Successive substitutions in an antibody Fv against a nucleotidyl transferase domain

The surface covered by the binder is a mixed one. Greasy side chains from a helix and several strands form its middle, while arginines, a histidine and exposed backbone lie around them. The target is a polymerase nucleotidyl transferase domain-containing protein from Planctomycetota, and the binder is an antibody Fv with a heavy chain (HC) and a light chain (LC). Every structure and every change in binding described here is computed, judged by how a prediction model scores the interface, and none has been tested in the laboratory.

Target sequence: MPTLRGMGVLRIGVFGSRARGAGRVDSDVDVLVEFEAHRDLLDLVAVKQHLESVLGLPVDVTTPSGLRDSDRPAILRDLRYAA

Starting design: VH: QVQLVQSGAEVKKPGSSVKVSCKASGGSDRFDGIGWVRQAPGQGLEWVGSVYEFFETANYARKFQGRVTITADKSSNIAYMELTSLRFEDTAVYYCARIAVDDLSDDRSGSQYGMDVWGQGTTVTVSS VL: QSALTQPPSASGSPGQSVTISCTGTYNNIGNGRPVSWYQQHAGKVPKLMIFEDSKRASGVPDRFSGSKSGNTASLTVSGLQAEDEADYYCSSGPNSRNGPVFGGGTKLTVL

Residues are numbered sequentially along each chain, not by an antibody scheme. In the starting model the HC makes most of the contacts. Its CDR-H1 places Arg30 and Phe31 near the target's C-terminal tail, around Ala82 and Ala83. Its CDR-H2 runs across the centre: Tyr52 meets target Val54 and Leu55, Phe54 lies against Ile12, Gly13, Val14, Tyr81 and Ala82, and Phe55 reaches Val29, Val31, Leu51 and Leu55. CDR-H3 covers the N-terminal strand and His50. The LC adds a few contacts at the edge, to Met1, Glu52 and Val54. Each round below is compared with the parent, meaning the best design so far.

The first round makes the HC substitution Arg30Glu in CDR-H1, and the calculation leaves predicted binding essentially unchanged. Arg30 packs against target Ala82 and its side chain hydrogen-bonds to the backbone of Ala83. Glu30 does both of these things too, despite the reversed charge, which probably accounts for the level result. The starting design remains the parent.

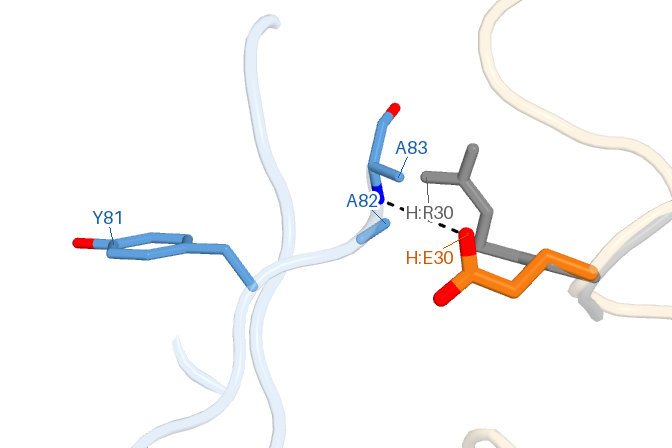
Close-up of HC Arg30Glu, with the old side chain in gray, the new one in orange and target residues Tyr81, Ala82 and Ala83 in blue. In every panel, a dashed line is a polar contact in that particular model; the text counts only contacts that most of the models share.

The second round pairs HC Thr57Val, in CDR-H2, with LC Ser96Ala, in CDR-L3. Together they are predicted to bind more tightly, and the pair becomes the parent. Thr57 hydrogen-bonds to target Arg18 and packs on Arg18, Val29, Leu55 and Leu57. Val57 gives up the hydrogen bond but keeps its packing on the three greasy residues. Ala96 still rests on target Glu52, as the serine did. A nonpolar side chain plausibly suits the greasy neighbours of position 57 better, but the round does not separate the two substitutions.

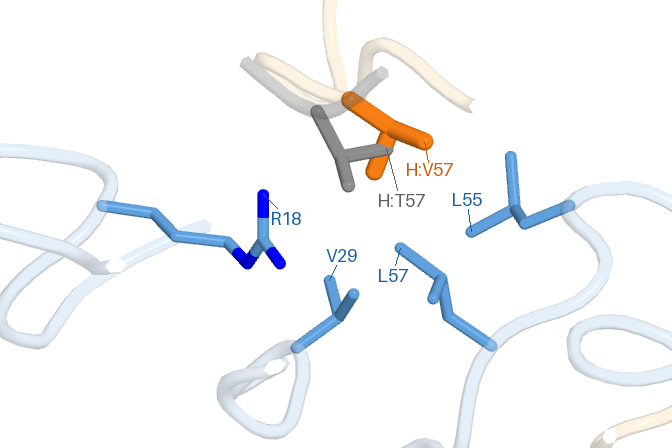
Close-up of HC Thr57Val, with target residues Arg18, Val29, Leu55 and Leu57.

HC position 30 returns in the next round, as Arg30Gln, and this version is superior to the parent by the score. It is carried forward. In the current parent, Arg30 is modelled close to target Arg80, a residue of like charge. Gln30 instead packs on Ala82 and hydrogen-bonds through its side chain to the backbone of Ala83. Losing the repulsion between two positive charges may help, although Arg30Glu also removed it, in an earlier parent, without a gain. Charge alone is therefore an incomplete account. The improvement also comes despite a few lost contacts elsewhere, among them HC Val57 with target Leu55 and HC Tyr113 with target Met1.

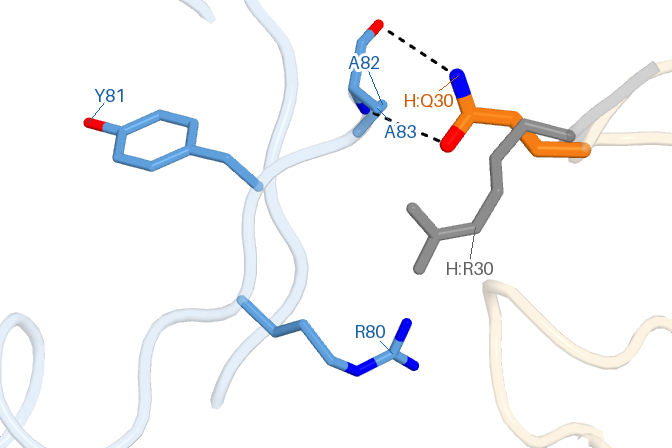
Close-up of HC Arg30Gln, with target residues Arg80, Tyr81, Ala82 and Ala83.

HC Phe31Gln, in CDR-H1, is then combined with LC Pro94Ser, in CDR-L3. Computed binding goes down sharply, and the parent stays as it is. Phe31 packs on target Leu4, Ile12 and Ala82, whereas Gln31 keeps only a marginal touch on Ala82. LC position 94 makes slight contacts before the change and fewer after it. The larger visible loss is at Phe31, where a polar side chain is probably a poor replacement for an aromatic ring among greasy residues. The share of each substitution remains unknown.

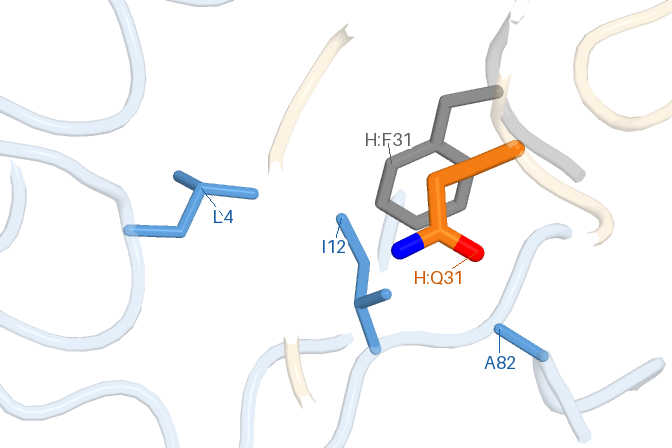
Close-up of HC Phe31Gln, with target residues Leu4, Ile12 and Ala82.

The following round changes a single LC residue, Pro34Ser in CDR-L1, and the calculation favors it. The serine joins the parent. Pro34 only grazes target Met1, and Ser34 has no lasting contact with the target at all. Elsewhere, LC Pro94 now packs on target Ser53, while a salt bridge between HC Asp106 and target Arg5 disappears. These contacts do not explain the gain.

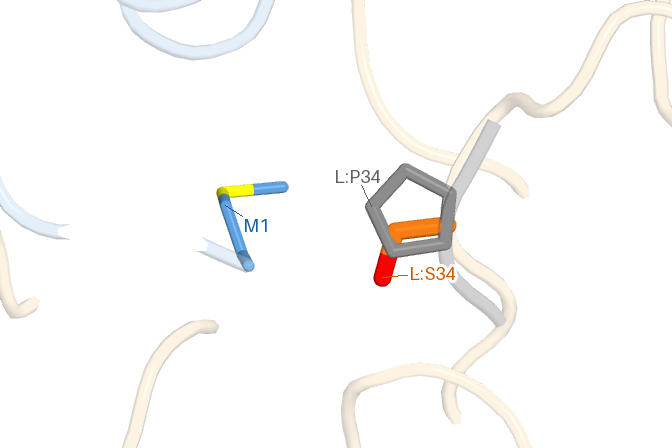
Close-up of LC Pro34Ser, with target residue Met1.

In CDR-H3, HC Val101Pro is predicted to be damaging, to a moderate degree, and is not kept. Both the valine and the proline pack on target Val54, so the direct contact survives. What goes missing is at a distance: HC Phe31 no longer reaches target Leu4. That single loss is a thin explanation, and the cause is left open.

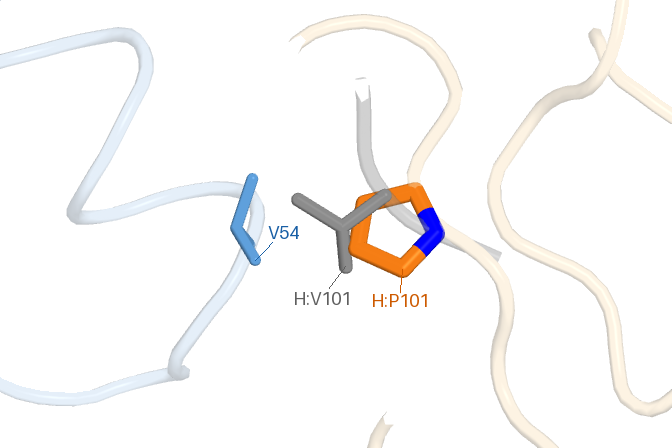
Close-up of HC Val101Pro, with target residue Val54.

HC Phe55Met, in CDR-H2, is inferior to the parent by a wide margin in the score, and the phenylalanine stays. Phe55 packs on target Val31, Leu51 and Leu55. Met55 leaves all three and lies instead against Val14, Arg80 and Ala82. New contacts do form at CDR-H1 and CDR-H3, including a hydrogen bond from the HC Asp102 side chain to the backbone of Met1, but they do not make up the difference. Methionine is greasy too, so the likely shortfall is the broad aromatic ring.

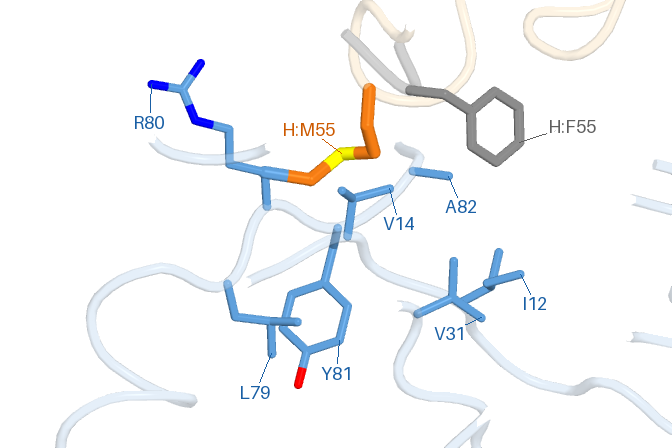
Close-up of HC Phe55Met, with target residues Ile12, Val14, Val31, Leu79, Arg80, Tyr81 and Ala82.

HC Tyr52Ser, in CDR-H2, comes with LC Lys55Arg, in CDR-L2, and the double change is predicted to bind much more weakly. It is set aside. Tyr52 packs on target Val54 and Leu55, and its side chain hydrogen-bonds to the backbone of Val54. Ser52 retains only a faint contact with Leu55. The LC residue hardly meets the target in either form. Serine is probably too small to replace tyrosine here, though the pairing prevents a firm assignment.

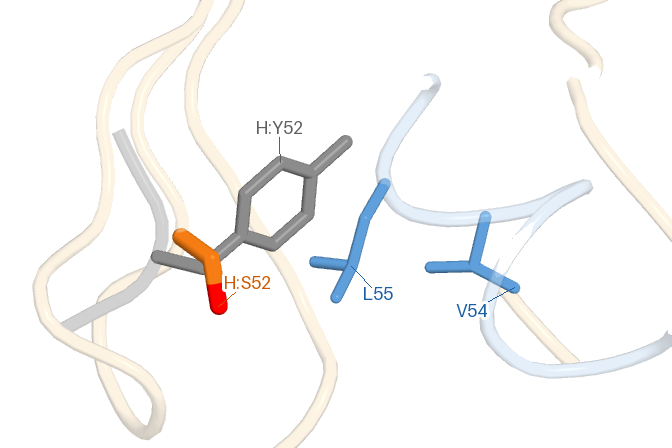
Close-up of HC Tyr52Ser, with target residues Val54 and Leu55.

Three substitutions arrive together next: HC Glu56Val in CDR-H2, HC Leu104Phe in CDR-H3 and LC Glu52Ile in CDR-L2. The set is predicted to be advantageous and becomes the parent. Glu56 forms a salt bridge with target Arg80, which Val56 cannot do; the valine packs on Arg18 and hydrogen-bonds to it through its own backbone. Phe104 keeps the packing on Leu4 and Val9, adds Arg5, and gains a backbone hydrogen bond to Arg5. LC Ile52 loses the glutamate's hydrogen bond to the backbone of Met1. Nearby, HC Asp103 now engages Leu4, Arg5 and His50. The new CDR-H3 contacts may offset the lost salt bridge, but no single substitution can be credited.

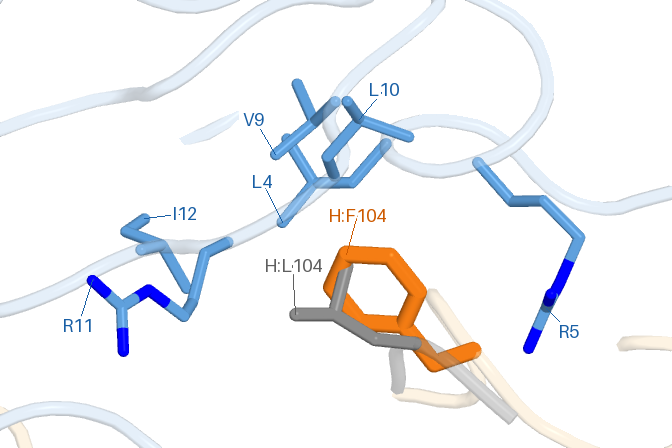
Close-up of HC Leu104Phe, with target residues Leu4, Arg5, Val9, Leu10, Arg11 and Ile12.

Another HC triple follows, Gln30Lys with Phe55Met and Val56Gln, and computed binding falls steeply. The parent is retained. Lys30 keeps the side-chain hydrogen bond to the backbone of Ala83, but Met55 holds only Leu55 of the phenylalanine's three partners and adds Val14. Gln56 loses the contacts with Arg18 and just grazes Arg80. The whole binder shifts on the target, and HC Phe54 loses its backbone hydrogen bond to Arg80. Phe55Met was already harmful alone in the calculation, which fits this result, while the effects of Lys30 and Gln56 stay hidden.

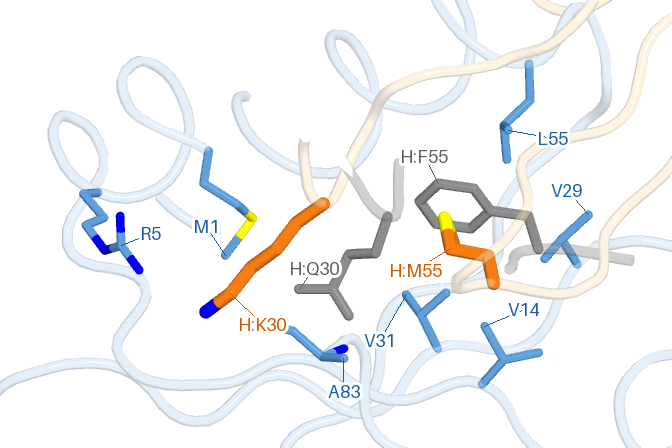
Close-up of HC Phe55Met and Gln30Lys, with target residues Met1, Arg5, Val14, Val29, Val31, Leu55 and Ala83.

HC Glu53Gly, also in CDR-H2, is strongly disfavored by the calculation and goes no further. Glu53 lies only at the fringe of target Arg80, and Gly53 touches nothing. Losing a negative charge near an arginine may cost something, but so slight a contact hardly accounts for so large a drop. Contacts further away change as well: HC Asp103 loses target Leu4 and its backbone pairing with Arg5, and HC Val57 loses Leu55.

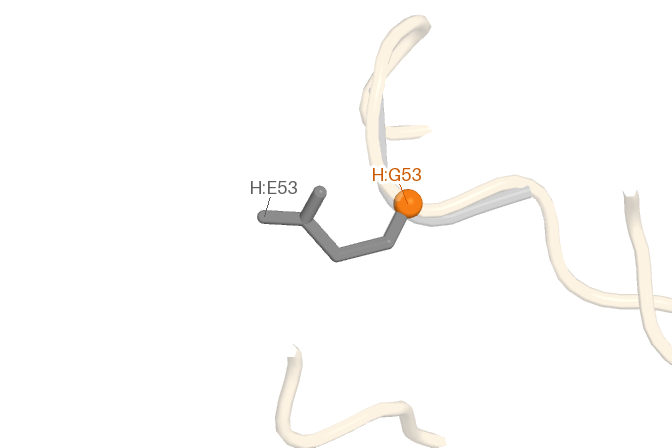
Close-up of HC Glu53Gly, where no target residue is close enough to be drawn.

For HC Phe54Val, in the same loop, the predicted outcome is a large loss, so Phe54 remains. Phe54 packs on target Gly13, Val14, Tyr81 and Ala82, and its backbone hydrogen-bonds to Arg80. Val54 keeps only Ala82. The binder shifts, HC Phe55 moves towards Ile12 and Val14, and HC Gln30 loses its hydrogen bond to Ala83. Valine is greasy but small, and probably cannot cover the area that the aromatic ring does.

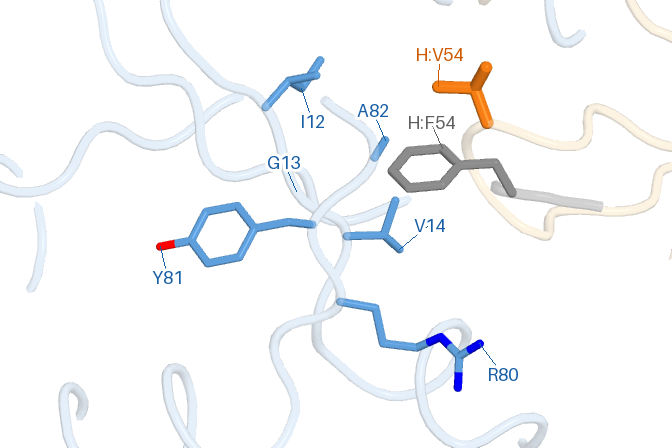
Close-up of HC Phe54Val, with target residues Ile12, Gly13, Val14, Arg80, Tyr81 and Ala82.

In CDR-H3, HC Asp103Gln is predicted to bind more weakly than the parent, which is left unchanged. Asp103 packs on target Leu4 and His50, hydrogen-bonds to His50, and pairs backbone to backbone with Arg5. Gln103 has no steady contact with the target. The loss of the aspartate's negative charge beside a histidine and an arginine is a plausible contributor.

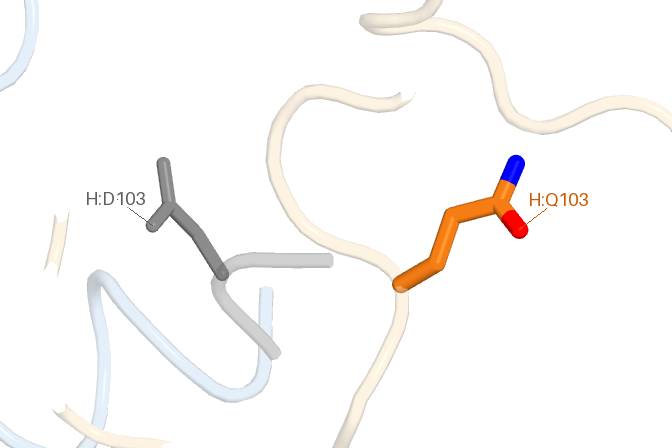
Close-up of HC Asp103Gln, with the old binder laid onto the new pose and no target residue close enough to be drawn.

Three HC substitutions are then made at once: Val57Ala in CDR-H2, with Asp102Leu and Ser111Met in CDR-H3. The combination is disfavored by the calculation, and the parent holds. Ala57 has only weak contacts where Val57 packs on target Leu55 and Leu57. Leu102 gains packing on Leu4 and His50, but Asp103 next to it loses its contacts with Leu4, Arg5 and His50. Met111 merely brushes His50. Alanine's smaller size may matter, as may the disturbed CDR-H3, and the round cannot tell them apart.

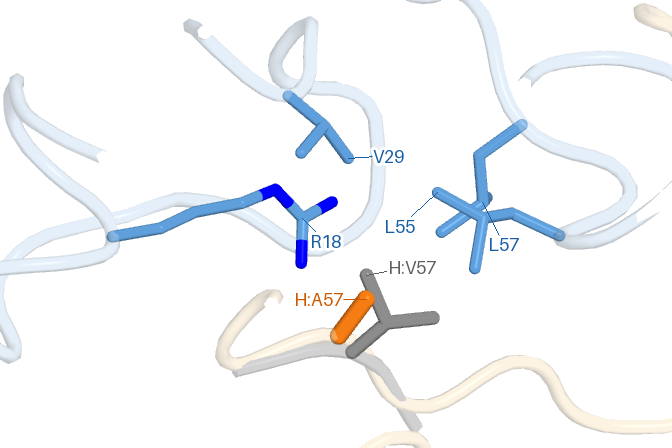
Close-up of HC Val57Ala, with target residues Arg18, Val29, Leu55 and Leu57.

HC Phe54Ile is tried alongside LC Pro94Thr, and the pair scores far below the parent, which stands. The model does not settle on a reliable placement for either new residue, so their contacts cannot be read. Isoleucine, like valine, lacks the aromatic ring, which may be part of the reason, but the LC change could also contribute.

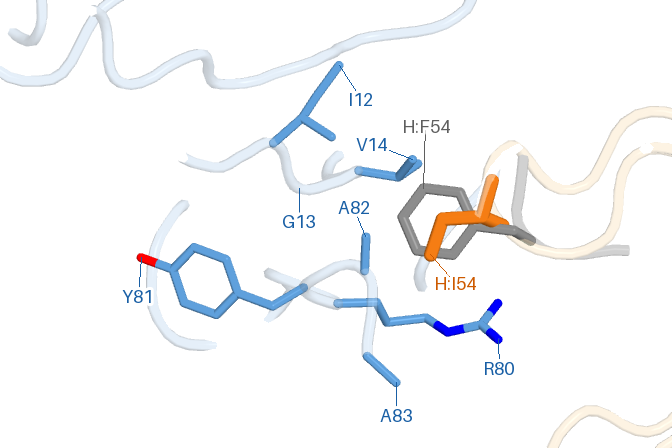
Close-up of HC Phe54Ile, with target residues Ile12, Gly13, Val14, Arg80, Tyr81, Ala82 and Ala83.

HC Phe54Val appears once more, now with LC Asn98Ser in CDR-L3, and predicted binding again drops heavily. The parent is kept. Val54 again packs only on target Ala82, without the backbone hydrogen bond to Arg80, and HC Gln30 loses its contacts with Ala82 and Ala83. LC position 98 skims Gly56 before and after. Since Phe54Val alone gave a similarly large loss, the valine is probably the main cause here.

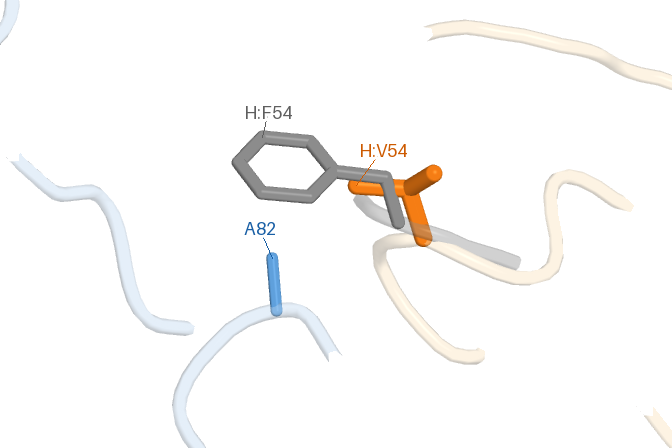
Close-up of HC Phe54Val, with the old binder laid onto the new pose and target residue Ala82.

The best design is therefore the parent set by the round that joined HC Glu56Val, HC Leu104Phe and LC Glu52Ile. It also carries HC Arg30Gln and Thr57Val and LC Pro34Ser and Ser96Ala. It is predicted to bind far more tightly than the starting design, through an interface modelled with confidence.

Final design: VH: QVQLVQSGAEVKKPGSSVKVSCKASGGSDQFDGIGWVRQAPGQGLEWVGSVYEFFVVANYARKFQGRVTITADKSSNIAYMELTSLRFEDTAVYYCARIAVDDFSDDRSGSQYGMDVWGQGTTVTVSS VL: QSALTQPPSASGSPGQSVTISCTGTYNNIGNGRSVSWYQQHAGKVPKLMIFIDSKRASGVPDRFSGSKSGNTASLTVSGLQAEDEADYYCSSGPNARNGPVFGGGTKLTVL

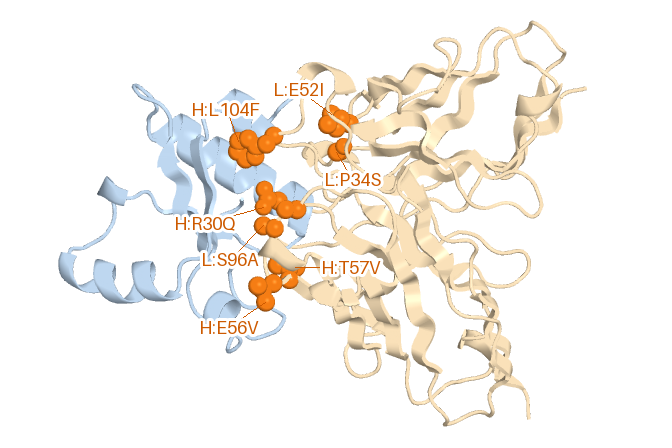
The whole final complex, with the target in pale blue, the binder in pale orange and the side chains that differ from the start as orange spheres.

Taken together, the predictions favor a binder that presents large aromatic side chains to the greasy centre of this target. HC Phe54 and Phe55 are the best supported, because Phe54Val and Phe55Met each cause a large predicted loss on their own. HC Phe31 and Tyr52 probably belong with them, but their polar or small replacements were tested only alongside LC changes. At the tail, HC position 30 favors a neutral, polar glutamine that can reach the backbone of Ala83; glutamate was merely level with arginine, and lysine was seen only within a losing combination.

In CDR-H3, the predictions favor keeping Asp103 near Arg5 and His50, and Val101 over proline, though the contacts do not show why. Phe104 beside Leu4, Arg5 and Val9 is promising but unproven alone. The same caution applies to valine at HC 57, facing Leu55 and Leu57, and at HC 56, beside Arg18. HC Glu53 is best left in place despite its faint contact. On the LC, Ser34 is favored for no visible reason, and the changes at positions 52 and 96 were never isolated. What the predictions advise against is trimming the central aromatics, even to other greasy side chains, and judging a residue only by the contacts it makes directly.